# Shaping an antibody Fv against an Hpt domain protein

The starting design is an antibody Fv modelled against a largely helical surface of an Hpt domain-containing protein from a Pseudobdellovibrionaceae bacterium. Structures and binding changes here all come from computation, not the lab.

Target: MSGIDIPEEMKAKYIERRKQDYVACLDALNKNDFETFLRIGHQLKGNAASFGYDDLGLIAAELENAARAQNLSQIKSLLSKFENFLKNK

Starting design: VH: QVQLQQSGAELMKPGASVKISCKATGYTTKVSFSEWVKQRPGHGLEWIGEILTFAGVTHYNEKFKGKATFTADKSSNTAYMQLSSLTSEDSAVYYCARAMDIDDDSMYYWGQGTSVTVSS VL: DIKMTQSPSSMYASLGERVTITCKASQDIQQSLNWFQQKPGKSPKTLIYRTSNLGDGVPSRFSGSGSGQDYSLTISSLEYEDMGIYYCLQDFQYPLTFGSGTKLEIK

The two are predicted to dock like this:
């Protein structure tokens, strides 16, 4: 199913789940939990394009890479981009 | 543009506590950490720790655990650092800094510094 | 903790000279390296972020490079206003750590 064919209700539901992922990322910063960033980055890299969110997919791919590298400054920067993505939804 | 305004200089007695503020004005994201830095003459710059103003997430340099305590007021976008049990070694200029988005990356913006002097 | 070894600790240079300051990290910091300038009596100012990105309003005579453990800041043609102390900072992992600083003076 391409992002063009997905009903708006399903896109809205997808976004609400991503807001929950963002909250989980804030908690992971508090716990210094790189595994959470890795899991979320991997999952969103795999599914964001299907909902028409190629920009989120790029952020997620970079977040997965930064988490694998345990690169703190990159993770913080990518979470700011994730926040900005969600503000526009 | 982002600006960081710190509270004024403090003259303190040994054993007292002091609380320094750092207010950010201009646009900030919720994931913008306030960094705290100590500068003594001849000792360069030393990272004390950080706080995420909007969520209260903190990380401390082990050297400053028990000495420094971070708090924040998200409604005023202000971070605070309290220094306890002051000694002459706490006499320094204290800076806050925040990493803010610029283009597709982020860079640190610095406050003007707060001088703390602990008299004998 | 990641130790940042900054060199030289101080130097004199002439106007128009090319100046290079280095920082060596005790481990790979994946270009998570920042350069700050502190002029006398002032707070630090960001010159370079993430190894090579020029800070807002910073003159193009400043540049940064490096990878892995080895990083440098270059001033292509020294100007009088460049006098001050230069610091590097790694923000790759906690605790964040600074180099010991380089005092740059004009002779």
């Amino acid at each position: 199913m391409s992002g063009i064919d997905i009903p708006e209700e399903m896109k809205a539901k997808y976004i609400e789940r991503r807001k929950q992922d963002y909250v989980a990322c804030l908690d992971a910063l508090n716990k210094n939990d790189f595994e959470t960033f890795l899991r979320i980055g991997h999952q969103l890299k795999g599914n964001a394009a299907s909902f028409g969110y190629d920009d989120l997919g790029l952020i997620a791919a970079e977040l997965e890479n930064a988490a694998r590298a345990q690169n703190l400054s990159q993770i913080k920067s990518l979470l700011s981009k994730f926040e900005n993505f969600l503000k526009n939804k | 543009q982002v600006q960081l305004q710190q509270s004024g200089a403090e003259l303190m007695k040994p054993g007292a506590s002091v609380k320094i503020s750092c207010k950010a004005t201009g646009y900030t994201t919720k994931v913008s950490f306030s960094e705290w830095v100590k500068q003594r003459p001849g000792h360069g710059l030393e990272w004390i720790g950080e706080i995420l103003t909007f969520a209260g997430v903190t990380h401390y340099n082990e050297k400053f655990k028990g000495k420094a305590t971070f708090t924040a007021d998200k409604s005023s976008n202000t971070a605070y650092m309290q220094l306890s049990s002051l000694t002459s070694e706490d006499s320094a200029v204290y800076y806050c800094a925040r990493a803010m988005d610029i283009d597709d990356d982020s860079m640190y913006y610095w406050g003007q510094g707060t001088s703390v002097t602990v008299s004998s | 903790d990641i130790k940042m070894t900054q060199s030289p600790s101080s130097m004199y240079a002439s106007l128009g000279e090319r100046v290079t300051i280095t920082c060596k990290a005790s481990q790979d910091i994946q270009q998570s390296l920042n350069w700050f300038q502190q002029k006398p009596g002032k707070s630090p100012k960001t010159l370079i972020y993430r190894t090579s990105n020029l800070g807002d309003g910073v003159p193009s005579r400043f540049s940064g490079s490096g990878s892995g453990q080895d990083y440098s800041l270059t001033i292509s043609s020294l100007e009088y206003e460049d006098m001050g102390i230069y610091y590097c900072l790694q923000d790759f992992q906690y605790p964040l750590t600074f180099g010991s600083g380089t005092k740059l003076e004009i002779k």

Numbering runs sequentially along each chain. Binder residues are marked HC (heavy chain) or LC (light chain), and unmarked residues are the target's.

The HC lies across the helices, with HC Val31 against Tyr22, Leu79 and Ser80, HC Phe33 against Leu29 and Lys76, and HC Glu50 in a salt bridge with Lys76. The LC holds the stretch from Gln70 to Ser73, partly through backbone hydrogen bonds. Each candidate is built on and compared with the reference, the best design so far.

## CDR-L3 and the surrounding loops

Problem: Would ordering LC Phe92Val give a better binder than the starting design?

Solution: Yes, a better binder is predicted, and it becomes the reference. In CDR-L3, valine gives up the ring's packing on Gln70 but keeps the Asn71 contact and the backbone hydrogen bond with Leu72. A compact side chain may fit this target loop more comfortably.

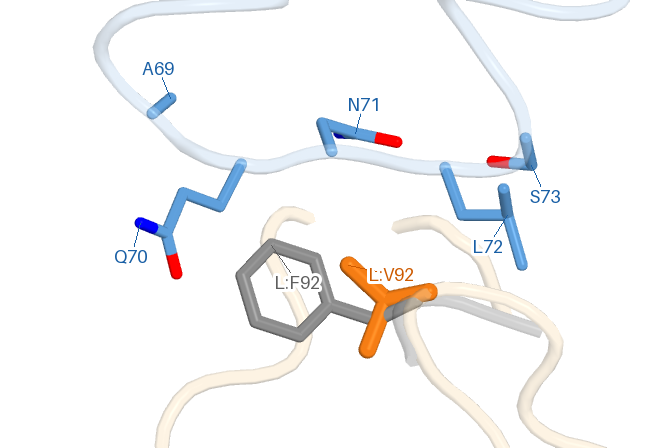
LC Phe92Val near Gln70, Asn71 and Leu72, with the old side chain gray, the new one orange and target residues blue. Dashes in these pictures mark polar contacts in a single prediction; only those that persist from model to model count as bonds in the text.

Problem: How does HC Leu52Phe with LC Val92Ala fare against the reference?

Solution: It fares far worse in the prediction. In CDR-H2, phenylalanine packs on Leu26, which leucine only grazed, but alanine loses the Asn71 packing and the Leu72 backbone bond. Alanine may be too small, though either substitution could be responsible.

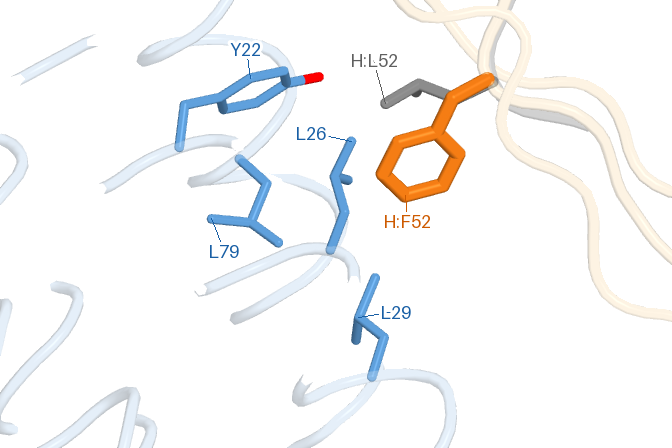
HC Leu52Phe near Tyr22, Leu26 and Leu29, with the old binder laid onto the new pose.

Problem: What is the expected effect of HC Lys30Leu with HC Glu50Lys?

Solution: They are expected to diminish binding greatly. The reference has HC Lys30, in CDR-H1, against Glu83 and HC Glu50, in CDR-H2, paired with Lys76. The candidate finds no reliable placement. Facing Lys76 with another positive charge is a plausible cause, but the pair cannot be separated.

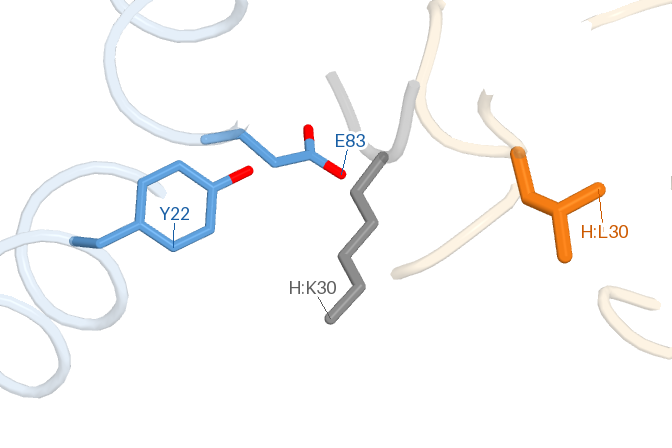
HC Lys30Leu near Tyr22 and Glu83, with the candidate laid onto the earlier pose.

Problem: Would HC Leu52Glu with LC Gln30Leu be worth keeping?

Solution: No, predicted binding declines sharply. Glutamate packs on Tyr22 and Leu26 and hydrogen-bonds to Tyr22, but brings a like charge close to Glu83. In CDR-L1, leucine touches Ala69 and Asn71 without glutamine's hydrogen bonds to them. Both changes could cost something.

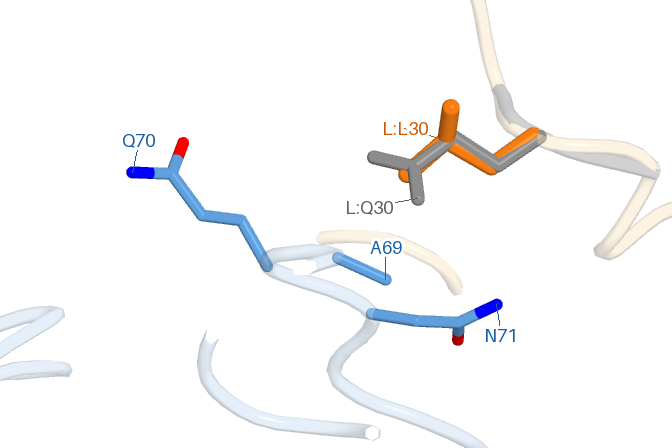
LC Gln30Leu near Ala69 and Asn71, with the old binder laid onto the new pose.

Problem: Would LC Gln93Tyr give a better binder?

Solution: No, a far worse one is predicted. This CDR-L3 glutamine merely brushes Leu72, yet with tyrosine the complex cannot be modelled with confidence. So light a contact does not explain the loss, though the ring might disturb the loop.

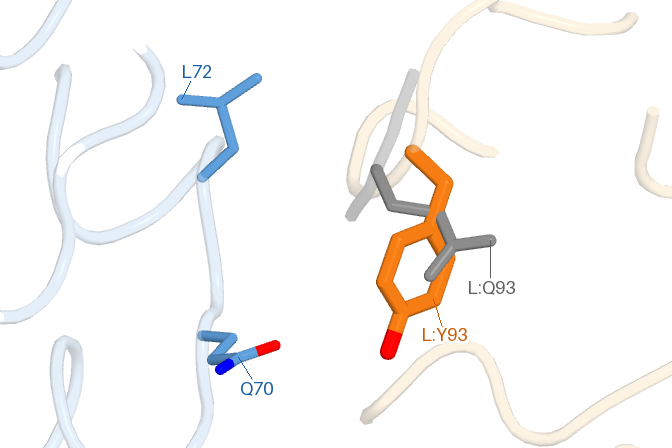
LC Gln93Tyr beside Gln70 and Leu72.

## The HC loops along the helices

Problem: How does HC Asp101Ile fare?

Solution: It fares about equally in the model, so the reference stays. In CDR-H3, aspartate skims Ser77, Ser80 and Lys81, whereas isoleucine packs on both serines, and HC Asp104 gains a salt bridge with Lys81. Hydrophobic contact may offer little on so polar a patch.

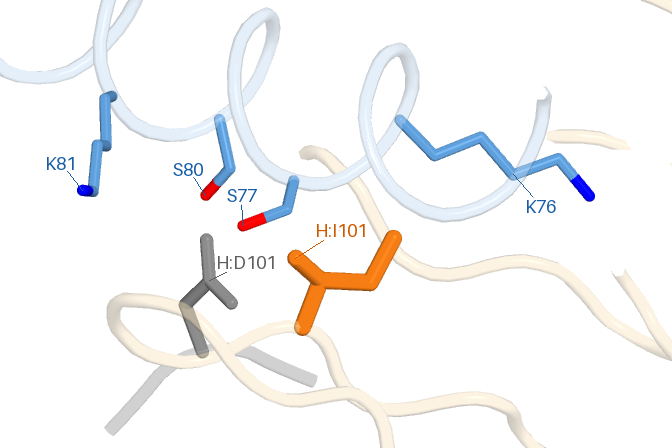
HC Asp101Ile near Ser77, Ser80 and Lys81.

Problem: What should we expect of HC Glu50Ser with HC Val57Leu?

Solution: They are expected to diminish binding. In CDR-H2, leucine adds Leu26 to valine's contact with Asn30, and HC Asp104 pairs with Lys81. Serine, however, makes no lasting contact, and the lost Lys76 salt bridge probably outweighs these gains.

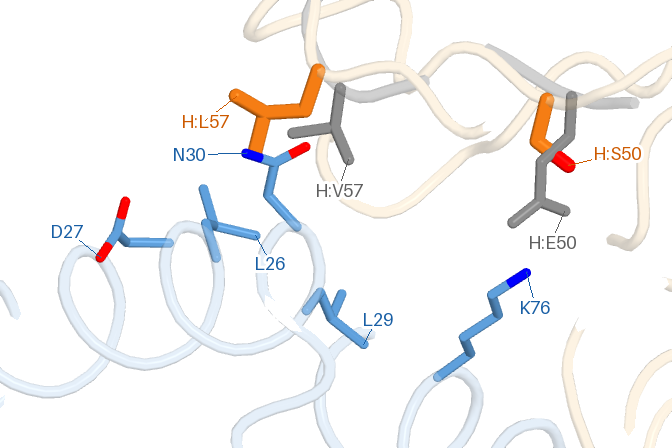
HC Val57Leu and HC Glu50Ser near Leu26, Asn30 and Lys76.

Problem: Would HC Ser106Tyr be worth keeping?

Solution: Yes, predicted binding improves, and this becomes the reference. The CDR-H3 serine hardly reaches Ser77, while tyrosine packs on Ser77 and Lys76, whose long side chain offers a good surface for a ring. That packing is the likelier cause, since the accompanying HC Asp104 bridge to Lys81 also arises in candidates that do not improve.

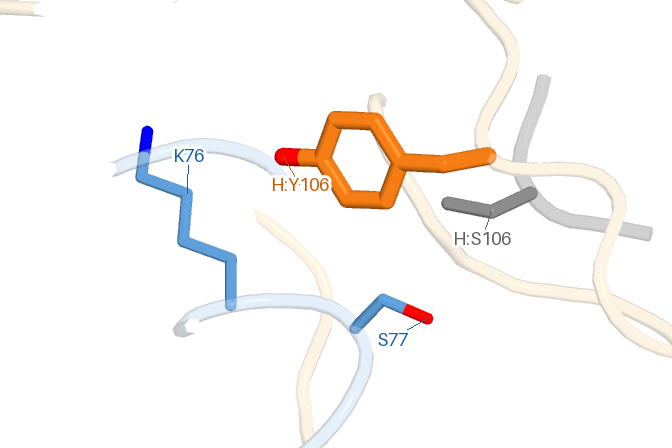
HC Ser106Tyr beside Lys76 and Ser77.

## CDR-L3 and CDR-H1

Problem: Would LC Gln93Asn give a better binder?

Solution: No, the prediction is a worse one. Asparagine brushes Leu72 as glutamine does, but HC His59 loses its hydrogen bond to the Leu29 backbone. With both a larger and a shorter replacement faring poorly, glutamine may matter indirectly, perhaps by supporting the loop's shape.

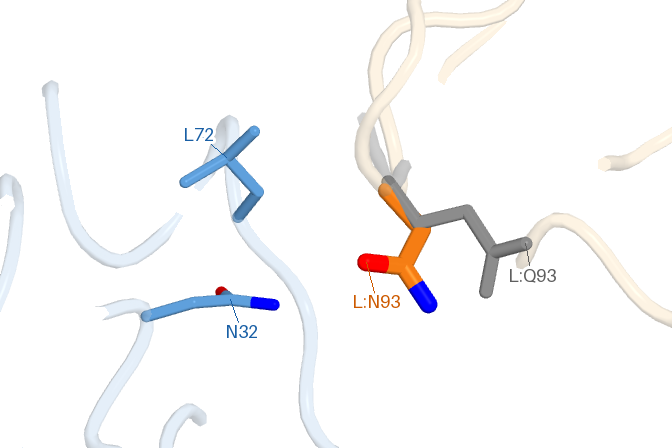
LC Gln93Asn near Asn32 and Leu72.

Problem: How does HC Lys30Ile fare?

Solution: It fares worse in the model. In the current reference, lysine both packs on Glu83 and forms a salt bridge with it. Isoleucine keeps only the packing, which suggests that the charge counts.

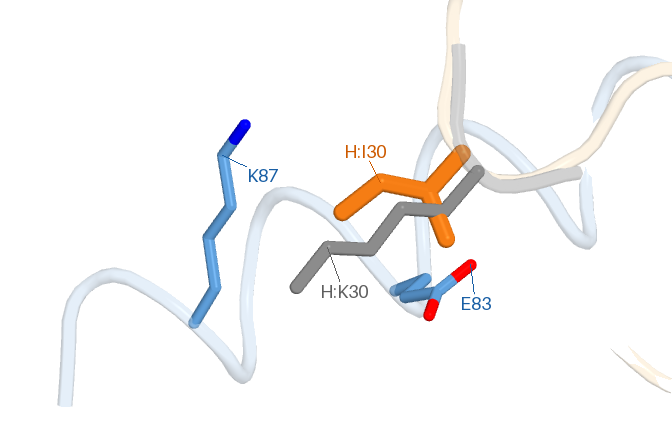
HC Lys30Ile near Glu83 and Lys87.

Problem: What is the expected effect of HC Thr29Val with LC Tyr94Val?

Solution: Binding is expected to weaken. HC position 29, in CDR-H1, only grazes the target with either residue. In CDR-L3, tyrosine packs on Leu72 and hydrogen-bonds to Lys76, while valine scarcely reaches Leu72. Losing the ring is the likelier cause, although other contacts rearrange too, including a new HC Glu35 salt bridge with Lys76.

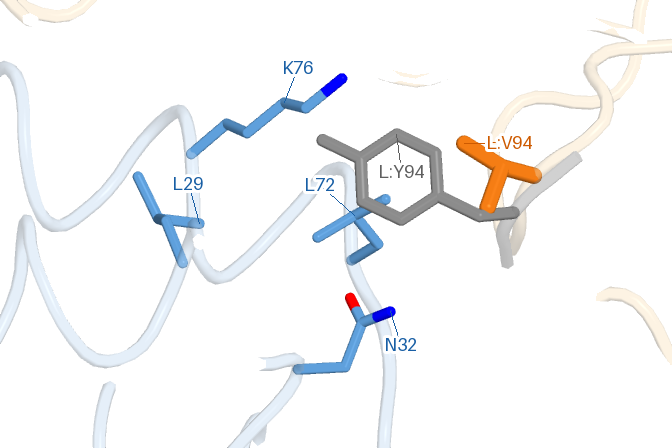
LC Tyr94Val near Leu72 and Lys76.

## CDR-H3 and the neighbouring HC loops

Problem: Would HC Asp104Gly be worth keeping?

Solution: Not especially; predicted binding barely changes, and the reference stays. The salt bridge from CDR-H3 to Lys81 gives way to a backbone hydrogen bond with Ser77. Either the new bond compensates or the bridge contributes little.

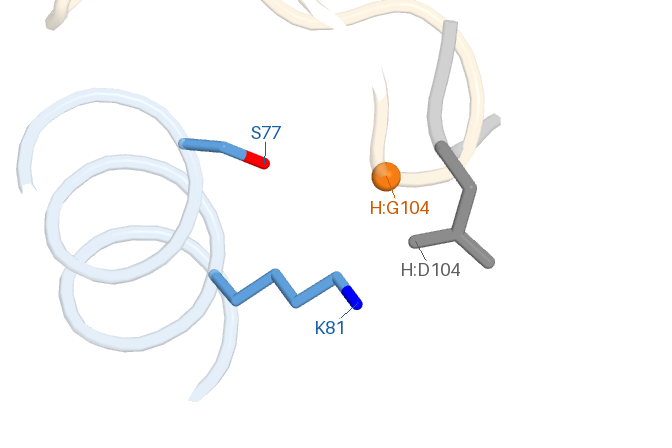
HC Asp104Gly near Ser77 and Lys81.

Problem: Would HC Val57Ile with HC Asp103Gly give a better binder?

Solution: Yes, a better binder is predicted, and both substitutions enter the reference. Isoleucine keeps Asn30 and reaches Leu26, while neither residue at HC position 103, in CDR-H3, holds a steady contact. HC Phe54 now packs on Leu26, HC His59 packs on Leu29, and HC Asp101 pairs with Lys81. Better coverage of the leucines or a freer CDR-H3 could explain the gain, so neither substitution takes sole credit.

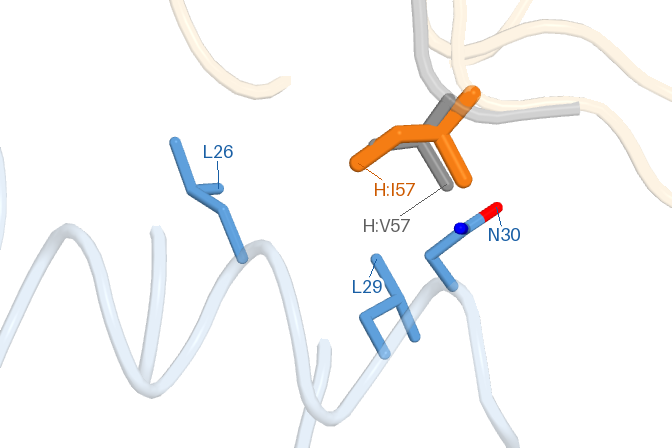
HC Val57Ile near Leu26, Leu29 and Asn30.

Problem: How does HC Glu50Leu fare?

Solution: It fares far worse in the prediction. The glutamate that pairs with Lys76 is gone, and no dependable pose emerges. This substitution comes alone, so it is the clearest evidence that Lys76 wants an acidic partner here.

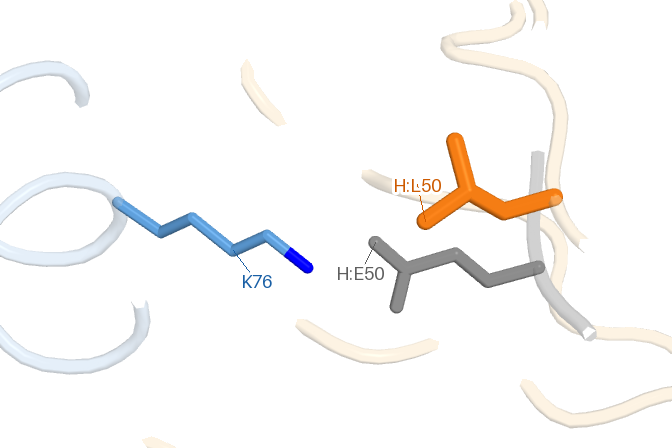
HC Glu50Leu beside Lys76.

Problem: What should we expect of HC Tyr106Lys?

Solution: It is expected to diminish binding greatly. The ring's packing on Lys76 and Ser77 disappears, and lysine finds no stable partner. The pose shifts, with CDR-H1 losing packing on Leu79 and Glu83 as CDR-H2 picks up other contacts. Repulsion from Lys76 may compound the loss of the ring.

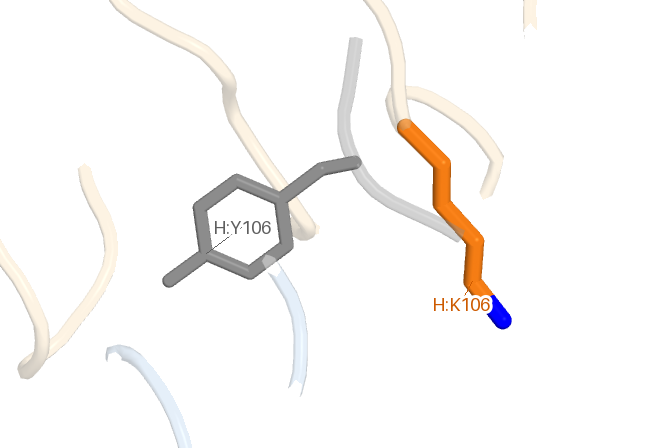
HC Tyr106Lys, with the old binder laid onto the new pose and no target residue close enough to draw.

Problem: Would HC Val31Ile be worth keeping?

Solution: Not especially; modelled binding is about the same, so valine stays. In CDR-H1, both residues pack on Leu79 and Ser80, and isoleucine trades Glu83 for Tyr22, apparently an even exchange.

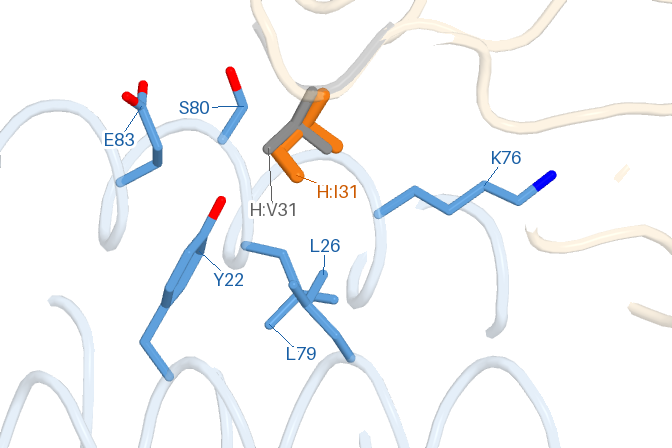
HC Val31Ile among Tyr22, Leu79, Ser80 and Glu83.

## The whole interface

The best design carries LC Phe92Val, HC Ser106Tyr, HC Val57Ile and HC Asp103Gly. It is predicted to bind far better than the starting design, with a confidently modelled interface.

Final design: VH: QVQLQQSGAELMKPGASVKISCKATGYTTKVSFSEWVKQRPGHGLEWIGEILTFAGITHYNEKFKGKATFTADKSSNTAYMQLSSLTSEDSAVYYCARAMDIGDDYMYYWGQGTSVTVSS VL: DIKMTQSPSSMYASLGERVTITCKASQDIQQSLNWFQQKPGKSPKTLIYRTSNLGDGVPSRFSGSGSGQDYSLTISSLEYEDMGIYYCLQDVQYPLTFGSGTKLEIK

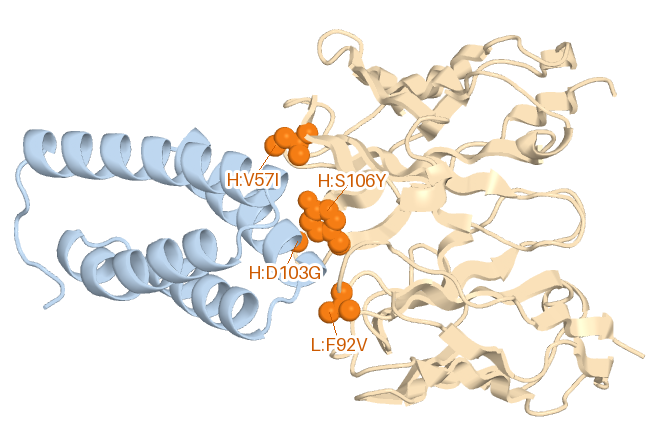
The final complex, with the target pale blue, the binder pale orange and side chains that differ from the start as orange spheres.

What does this target want from a binder? Around Lys76, the predictions favor an acid at HC position 50 and an aromatic ring at HC position 106. They favor a lysine at HC position 30 facing Glu83, and valine or isoleucine at HC position 31 against Leu79. Hydrophobic cover for Leu26 and Leu29 also appears useful, with HC Ile57 supported only alongside HC Gly103.

Along Ala69 to Ser73, they favor a compact LC Val92 that preserves the backbone bond with Leu72, next to LC Gln93. Paired substitutions give weaker support for keeping LC Gln30 and LC Tyr94. HC positions 101 and 104 tolerate the replacements tried, without predicted gain.

The predictions argue against removing the charged partners of Lys76 and Glu83, placing like charges near them, or assuming that a residue with little target contact is free to change.